# Reading an antibody interface: variants of an Fv against SACS_1235

The target is the UPF0102 protein SACS_1235 from Acetobacteraceae, or possibly one domain of it.

Target sequence: MAYQAGKQAEDAAAEFLARQGYTPLARRLRTPCGEIDLLVANDEWLLAIEVKQRTTLSEARYALSPQQSQRLLRAFAFILETRPDWQRPNTRLDVLVIDKTGRIEQIEDALRLY

Starting antibody Fv, with heavy-chain and light-chain variable domains: VH: QVQLVQSGAEVKKPGSSVKVSCKASGGAFNKYGINWVRQAPGQGLEWMGGILIIYDLTNYAQKFQGRVTITADKSTSTAYMELSSLRSEDTAVYYCARPRKKFTYGLSVLDVWGQGTTVTVSS VL: QSVLTQPPSASGTPGQRVTISCSGSSSNIGSLKVNWYQQLPGTAPKLLIYDNNKRPSGVPDRFSGSKSGTSASLAISGLQSEDEADYYCAAGDLSSLTQVFGGGIKLTVL

A model of the two together, with the target as the first chain:
Amino acid sequence: MAYQAGKQAEDAAAEFLARQGYTPLARRLRTPCGEIDLLVANDEWLLAIEVKQRTTLSEARYALSPQQSQRLLRAFAFILETRPDWQRPNTRLDVLVIDKTGRIEQIEDALRLY
Amino acid sequence: QVQLVQSGAEVKKPGSSVKVSCKASGGAFNKYGINWVRQAPGQGLEWMGGILIIYDLTNYAQKFQGRVTITADKSTSTAYMELSSLRSEDTAVYYCARPRKKFTYGLSVLDVWGQGTTVTVSS
Amino acid sequence: QSVLTQPPSASGTPGQRVTISCSGSSSNIGSLKVNWYQQLPGTAPKLLIYDNNKRPSGVPDRFSGSKSGTSASLAISGLQSEDEADYYCAAGDLSSLTQVFGGGIKLTVL
Repeated sequence: MAYQAGKQAEDAAAEFLARQGYTPLARRLRTPCGEIDLLVANDEWLLAIEVKQRTTLSEARYALSPQQSQRLLRAFAFILETRPDWQRPNTRLDVLVIDKTGRIEQIEDALRLY
Repeated sequence: QVQLVQSGAEVKKPGSSVKVSCKASGGAFNKYGINWVRQAPGQGLEWMGGILIIYDLTNYAQKFQGRVTITADKSTSTAYMELSSLRSEDTAVYYCARPRKKFTYGLSVLDVWGQGTTVTVSS
Repeated sequence: QSVLTQPPSASGTPGQRVTISCSGSSSNIGSLKVNWYQQLPGTAPKLLIYDNNKRPSGVPDRFSGSKSGTSASLAISGLQSEDEADYYCAAGDLSSLTQVFGGGIKLTVL
């Protein structure tokens, strides 16, 4: 079972992505279709990030329920359509899984695990 | 540069289905959406639905919910619109159109239009 | 029945300036960008103005668009006979999460 991340987990995720060269664009971004935990970008990529806290899961690419995946996809698609200033040549939605020790695993392109 | 070429005119009986194709050439396909817009004789433009191809994400106008199915085949760069349970008021020209920007499918400006496919529903 | 409201027709003479209106609501024109399409008789619609006031390549600068509140306007200066066409405004709509069109306006050049 996946749990919603608290503020501390979202801060850790944002710092992790900043170290990789991503600039934060928004946090807890509400849309009519749902909420995006983090939105970050560099020159080539726009990333939507779902942050999850877990002990450890080797099956992290299955961390999203079908309902969560659909809601996140529609929310991200809404952002892509309404914020052209945020668009980049490439887009992706990733899941960052944070364990109790503060380790972060990044699951790239989590919506295409279907 | 991108061009959208649609399948030919169709004559259908009430109660049947029609499937119109829309083939893209000369440009990228997978990161775009395809929209379907129809125009009944002497009437205005009516948005039916769209698909964001990379995610197979569809959205339909409520009027057509349950009767319309939009799909895409990445290997042939072709989108399809199928409308079922046809009635005489479904007689129209059906257009496919591609948004100007990548990663959009339903709310964005439509830049490239197909030539249209006339569907006539008569008994 | 169109979500955006346009007058059904307009007319002008060559050389005149014509303004075509489009009225919507806070959920469409008030929140999202307005686009304009030109449709010549017997042809597919063609993008004329996008993102309220931008012209695609090949559209003359005598076509201009503007938006104020929940209303939008298309202006055509130096009217020419080839401008005789149907003109549609369009926008996304946040309440339905669909694209909506005006009913179209038939412009006649006399």

Numbering runs sequentially along each chain and follows no antibody convention. The site centres on a helical stretch of the target, where hydrophobic Leu73, Phe78 and Leu80 lie among charged Arg74 and Glu81. It continues past Pro84, through a loop, to the strand residues Asn90 and Thr91.

In the starting design, heavy-chain CDR-H2 meets target Leu73 and Arg74, CDR-H3 gathers around target Glu81, and CDR-H1 reaches target Asn90. Light-chain Leu94 and Leu97 rest on target Phe78.

All structures and binding effects described here come from computation, and experiments would be needed to confirm them. Each trial is compared with the template, the best design up to that point, beginning with the starting Fv.

## 1. Heavy-chain Y55I+L57I

Y55I+L57I ranks far worse than the template. In the template's CDR-H2, heavy-chain Tyr55 lies against target Leu73, and heavy-chain Leu57 against target Leu73 and Arg74. The variant has no reliable pose, so its contacts are unknown. Isoleucine is hydrophobic but branches next to the backbone, which suggests that shape matters here as well as greasiness. Either edit could be responsible.

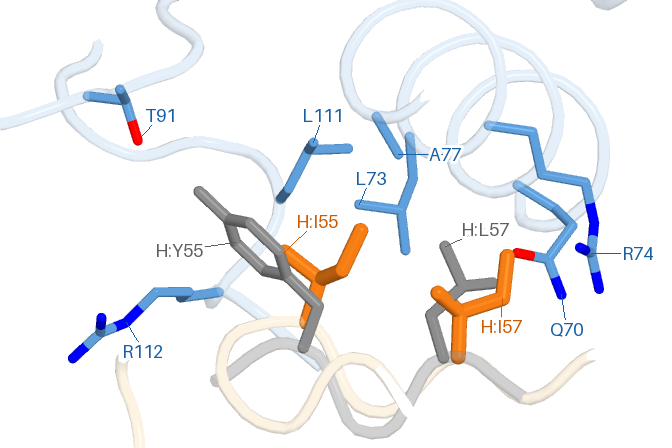
Heavy-chain Y55I+L57I is overlaid on the template's pose, with old side chains in gray, new ones in orange, and target residues including Leu73 and Arg74 in blue. In every panel, a dashed line is a polar contact in that particular model; the discussion ignores those that don't recur across predictions.

## 2. Heavy-chain K31L+L57N

K31L+L57N is predicted to be severely damaging. Heavy-chain Lys31, in CDR-H1, hydrogen-bonds to target Asn90, which a leucine side chain cannot do. Asparagine at heavy-chain position 57 puts a polar amide where leucine covers target Leu73 and Arg74. Both changes are plausible costs, but the variant cannot be placed with confidence and their effects cannot be separated.

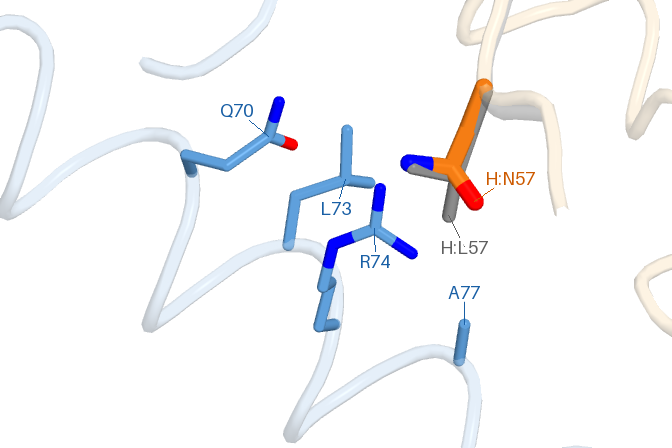
Heavy-chain L57N is superimposed on the template's pose beside target Gln70, Leu73, Arg74 and Ala77.

## 3. Heavy-chain L57W+F103I

With L57W+F103I, the design ranks far worse. Tryptophan adds considerable bulk where heavy-chain Leu57 meets the target helix. In CDR-H3, isoleucine removes the ring that heavy-chain Phe103 sets against target Leu80 and Thr91. One spot may be overfilled and the other underfilled, although no dependable pose is available to check this.

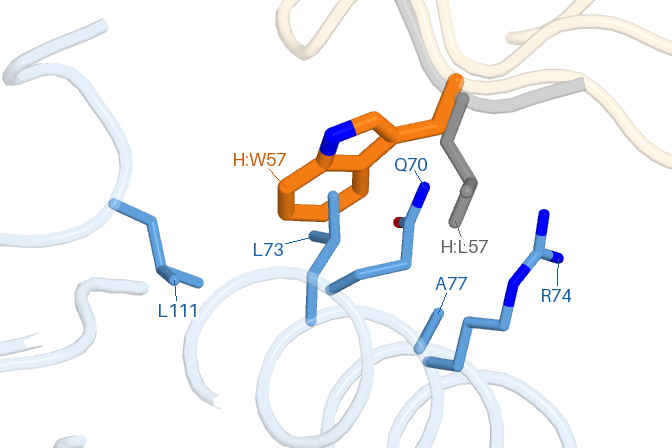
Heavy-chain L57W is laid onto the template's pose near target Leu73, Arg74 and Ala77.

## 4. Heavy-chain Y105N

Y105N ranks worse than the template. Heavy-chain Tyr105, in CDR-H3, hydrogen-bonds to target Glu81 through its backbone. Asparagine could in principle do the same, and the variant's placement is uncertain, so the contacts do not explain the result. Perhaps the side chain influences the shape of the loop.

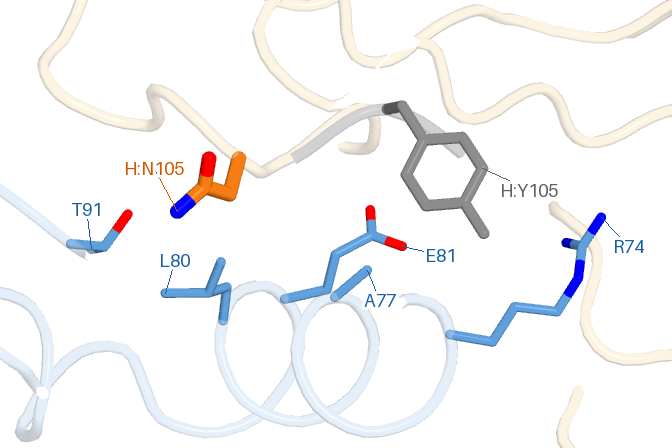
Heavy-chain Y105N is overlaid on the template's pose with target Ala77, Leu80 and Glu81.

## 5. Heavy-chain L107R

L107R is predicted to be damaging. Heavy-chain Leu107, in CDR-H3, touches target Phe78 and Glu81 while its backbone hydrogen-bonds to that glutamate. Arginine might seem a natural partner for an acidic residue, yet no convincing pose emerges. A nearby opposite charge may be of little use unless the side chain also fits.

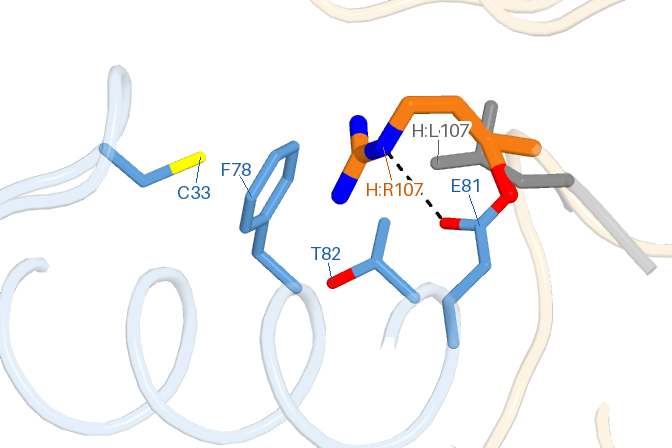
Heavy-chain L107R is shown with target Cys33, Phe78, Glu81 and Thr82.

## 6. Heavy-chain L107F

The L107F variant ranks worse. Phenylalanine keeps the hydrophobic character that heavy-chain Leu107 presents to target Phe78, but its own contacts cannot be assigned reliably. Since arginine and phenylalanine are both larger than leucine, limited room is one possible explanation for both results.

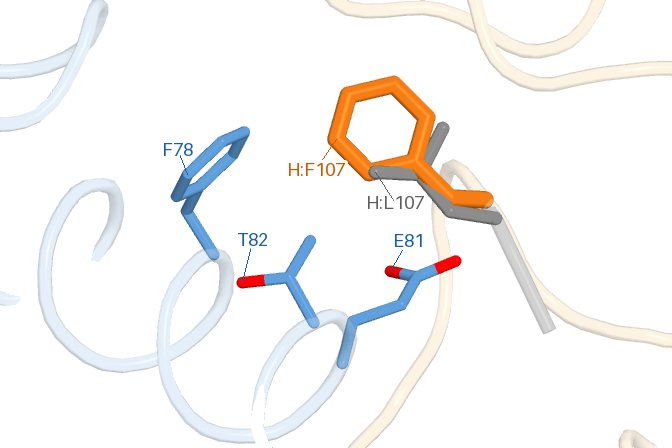
Heavy-chain L107F appears beside target Phe78, Glu81 and Thr82.

## 7. Heavy-chain T104I

T104I is predicted to be damaging, so the starting design remains the template. Heavy-chain Thr104, in CDR-H3, sits against target Glu81. Isoleucine keeps threonine's branching but trades its hydroxyl for more hydrocarbon, which may suit a charged neighbour poorly. The variant's pose is too uncertain to confirm this.

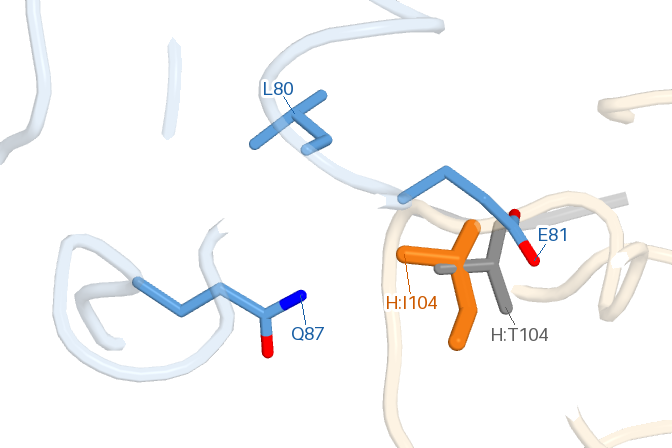
Heavy-chain T104I is drawn with target Leu80, Glu81 and Gln87.

## 8. Heavy-chain Y55F

Y55F ranks far better and becomes the template. Heavy-chain Phe55 keeps tyrosine's contact with target Leu73 and also reaches target Phe76. Elsewhere, heavy-chain Lys31 gains a hydrogen bond to the backbone of target Pro89, the backbone of heavy-chain Lys102 bonds to target Gln87, and heavy-chain Phe103 meets target Pro89.

The edit removes only a hydroxyl. Burying that group without a partner is costly, so the plain ring probably settles more easily into this hydrophobic patch. Isoleucine in trial 1 also lacks the hydroxyl, but it gives up the ring and comes with a second edit.

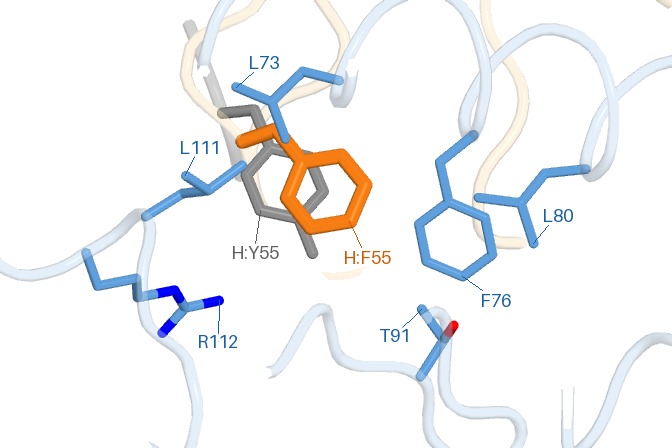
Heavy-chain Y55F is shown among target Leu73, Phe76, Leu80 and Thr91.

## 9. Heavy-chain T104G+L107Y

T104G+L107Y is predicted to be strongly damaging. Heavy-chain Gly104 retains little of threonine's contact with target Glu81. Heavy-chain Tyr107 keeps leucine's packing and backbone bond to that glutamate and adds target Phe78, which leucine no longer contacts in this template.

Other contacts shift too. Heavy-chain Phe55, Phe103 and Tyr105 gain target Leu80, Gln87 and Ala77, respectively, and heavy-chain framework Lys74 is no longer near the like charge of target Arg112. However, heavy-chain Lys31 loses its bond to target Asn90, and heavy-chain Phe103 leaves target Pro89. New contacts therefore need not mean a better design. Glycine may loosen the loop, or bulky tyrosine may displace it.

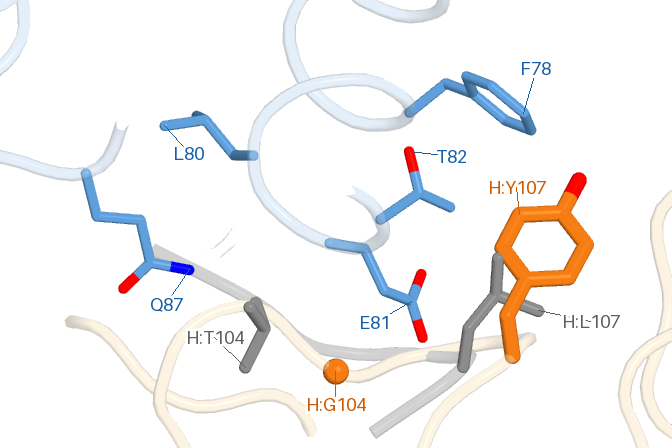
Heavy-chain T104G+L107Y is drawn with target Phe78, Leu80, Glu81 and Gln87.

## 10. Heavy-chain K102P

K102P is predicted to be tolerated, ranking about the same, and is not carried forward. In CDR-H3, the backbone hydrogen bond from heavy-chain Lys102 to target Gln87 disappears, and proline only grazes that residue. The bond may contribute little, or proline's rigidity may offset its loss.

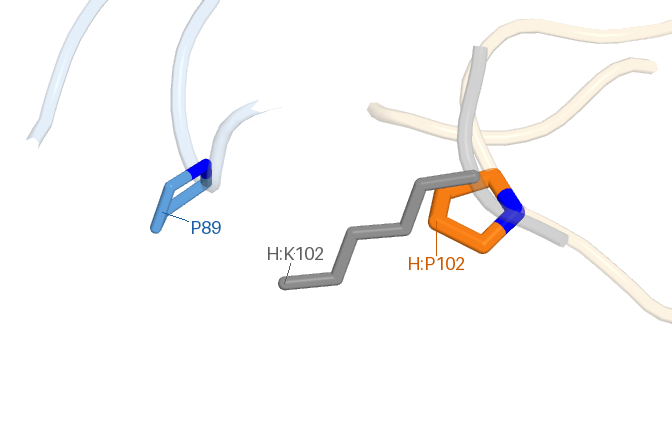
Heavy-chain K102P appears next to target Pro89.

## 11. Heavy-chain K102I

K102I is predicted to be advantageous and joins Y55F in the template. Heavy-chain Ile102 replaces the backbone bond to target Gln87 with packing against that residue. Proline loses the bond with hardly any such packing, which suggests that the added contact is useful. Heavy-chain Lys74 also ceases to lie near target Arg112, possibly easing repulsion.

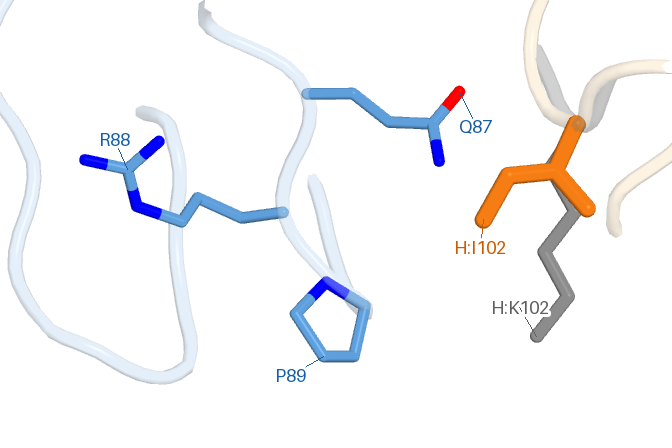
Heavy-chain K102I is shown beside target Gln87, Arg88 and Pro89.

## 12. Heavy-chain K101R+G106Q

K101R+G106Q ranks better, and both CDR-H3 edits enter the template. Where heavy-chain Lys101 simply rests on target Pro84, arginine keeps that contact and hydrogen-bonds to target Gln87 and to the backbone of target Leu80 and Glu81. Heavy-chain Gln106 preserves glycine's backbone bond to target Glu81 and adds packing against it.

Arginine's broad guanidinium group is well suited to carbonyls exposed near the end of a helix, but neither edit is tested alone, so the gain belongs to the pair. It comes even though heavy-chain Lys74 is again close to target Arg112.

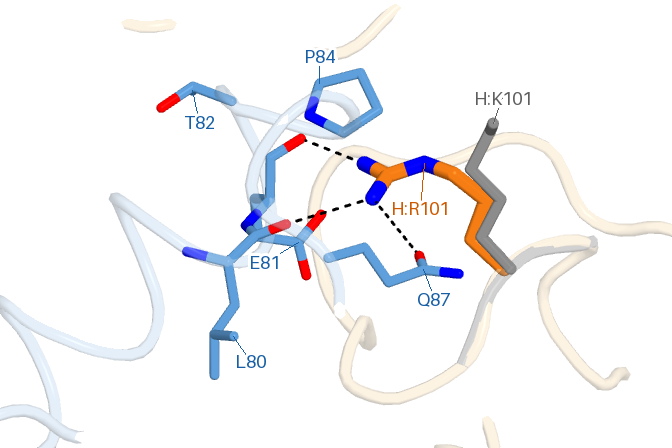
Heavy-chain K101R is drawn with target Leu80, Glu81, Pro84 and Gln87.

## 13. Heavy-chain L57Q+R101F

L57Q+R101F ranks far worse, leaving the template unchanged. Phenylalanine cannot supply the side-chain hydrogen bonds of heavy-chain Arg101, and glutamine brings polarity to the place where heavy-chain Leu57 covers target Leu73 and Arg74. Either could explain the drop, and the variant has no trustworthy pose to help decide.

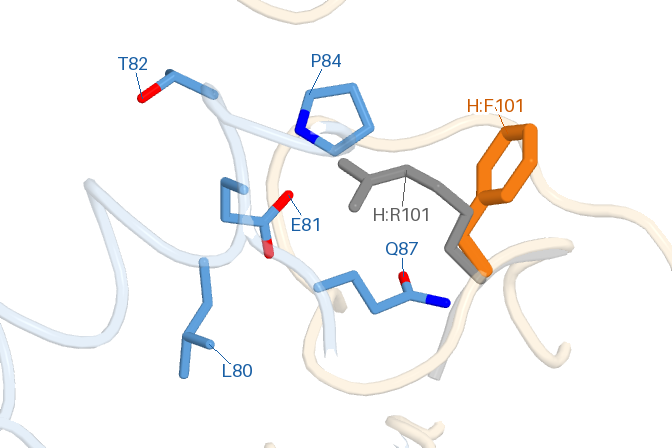
Heavy-chain R101F is superimposed on the template's pose near target Leu80, Glu81, Pro84 and Gln87.

## 14. Heavy-chain N30S

N30S is predicted to be neutral and is not adopted. Neither asparagine nor serine at this CDR-H1 position makes persistent contact with the target, which is consistent with an essentially unchanged ranking.

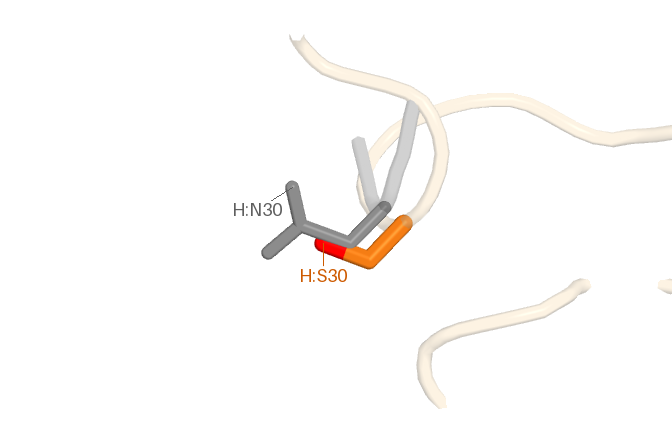
Heavy-chain N30S is shown with no target residue near enough to draw.

## The best design and what the target wants

The best design carries heavy-chain Y55F+K101R+K102I+G106Q. It ranks far better than the start, and its interface is predicted with confidence.

Final sequence: VH: QVQLVQSGAEVKKPGSSVKVSCKASGGAFNKYGINWVRQAPGQGLEWMGGILIIFDLTNYAQKFQGRVTITADKSTSTAYMELSSLRSEDTAVYYCARPRRIFTYQLSVLDVWGQGTTVTVSS VL: QSVLTQPPSASGTPGQRVTISCSGSSSNIGSLKVNWYQQLPGTAPKLLIYDNNKRPSGVPDRFSGSKSGTSASLAISGLQSEDEADYYCAAGDLSSLTQVFGGGIKLTVL

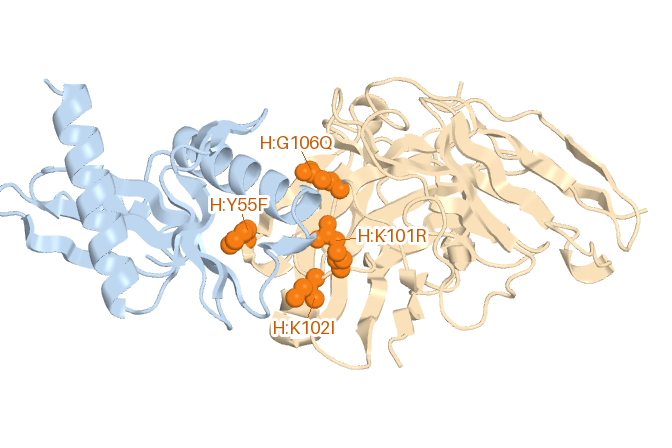
The whole complex shows the target in pale blue and the Fv in pale orange, with the side chains of heavy-chain Y55F+K101R+K102I+G106Q as orange spheres.

The predictions favor hydrophobic side chains of the appropriate shape along the target helix. The clearest case is phenylalanine at heavy-chain position 55, against target Leu73 and Phe76. Heavy-chain Leu57 covers target Leu73 and Arg74, while heavy-chain Phe103 spans target Leu80 and Pro89 to Thr91. Both seem worth keeping, though they are only ever changed alongside other edits. Light-chain Leu94 and Leu97 cover target Phe78 and remain untested.

Around target Glu81, the favored CDR-H3 makes hydrogen bonds through the backbone of heavy-chain residues 105 to 107, with Thr104, Tyr105 and Leu107 preferred over the alternatives tried. The predictions also favor heavy-chain Ile102 against target Gln87 and Pro89, and the long polar side chains of heavy-chain Arg101 and Gln106 as a pair.

On the heavy chain, they argue against a hydroxyl on the ring at 55, isoleucine at 104, asparagine at 105 and side chains larger than leucine at 107, even when a charge or an aromatic ring looks like a match for the nearby target surface.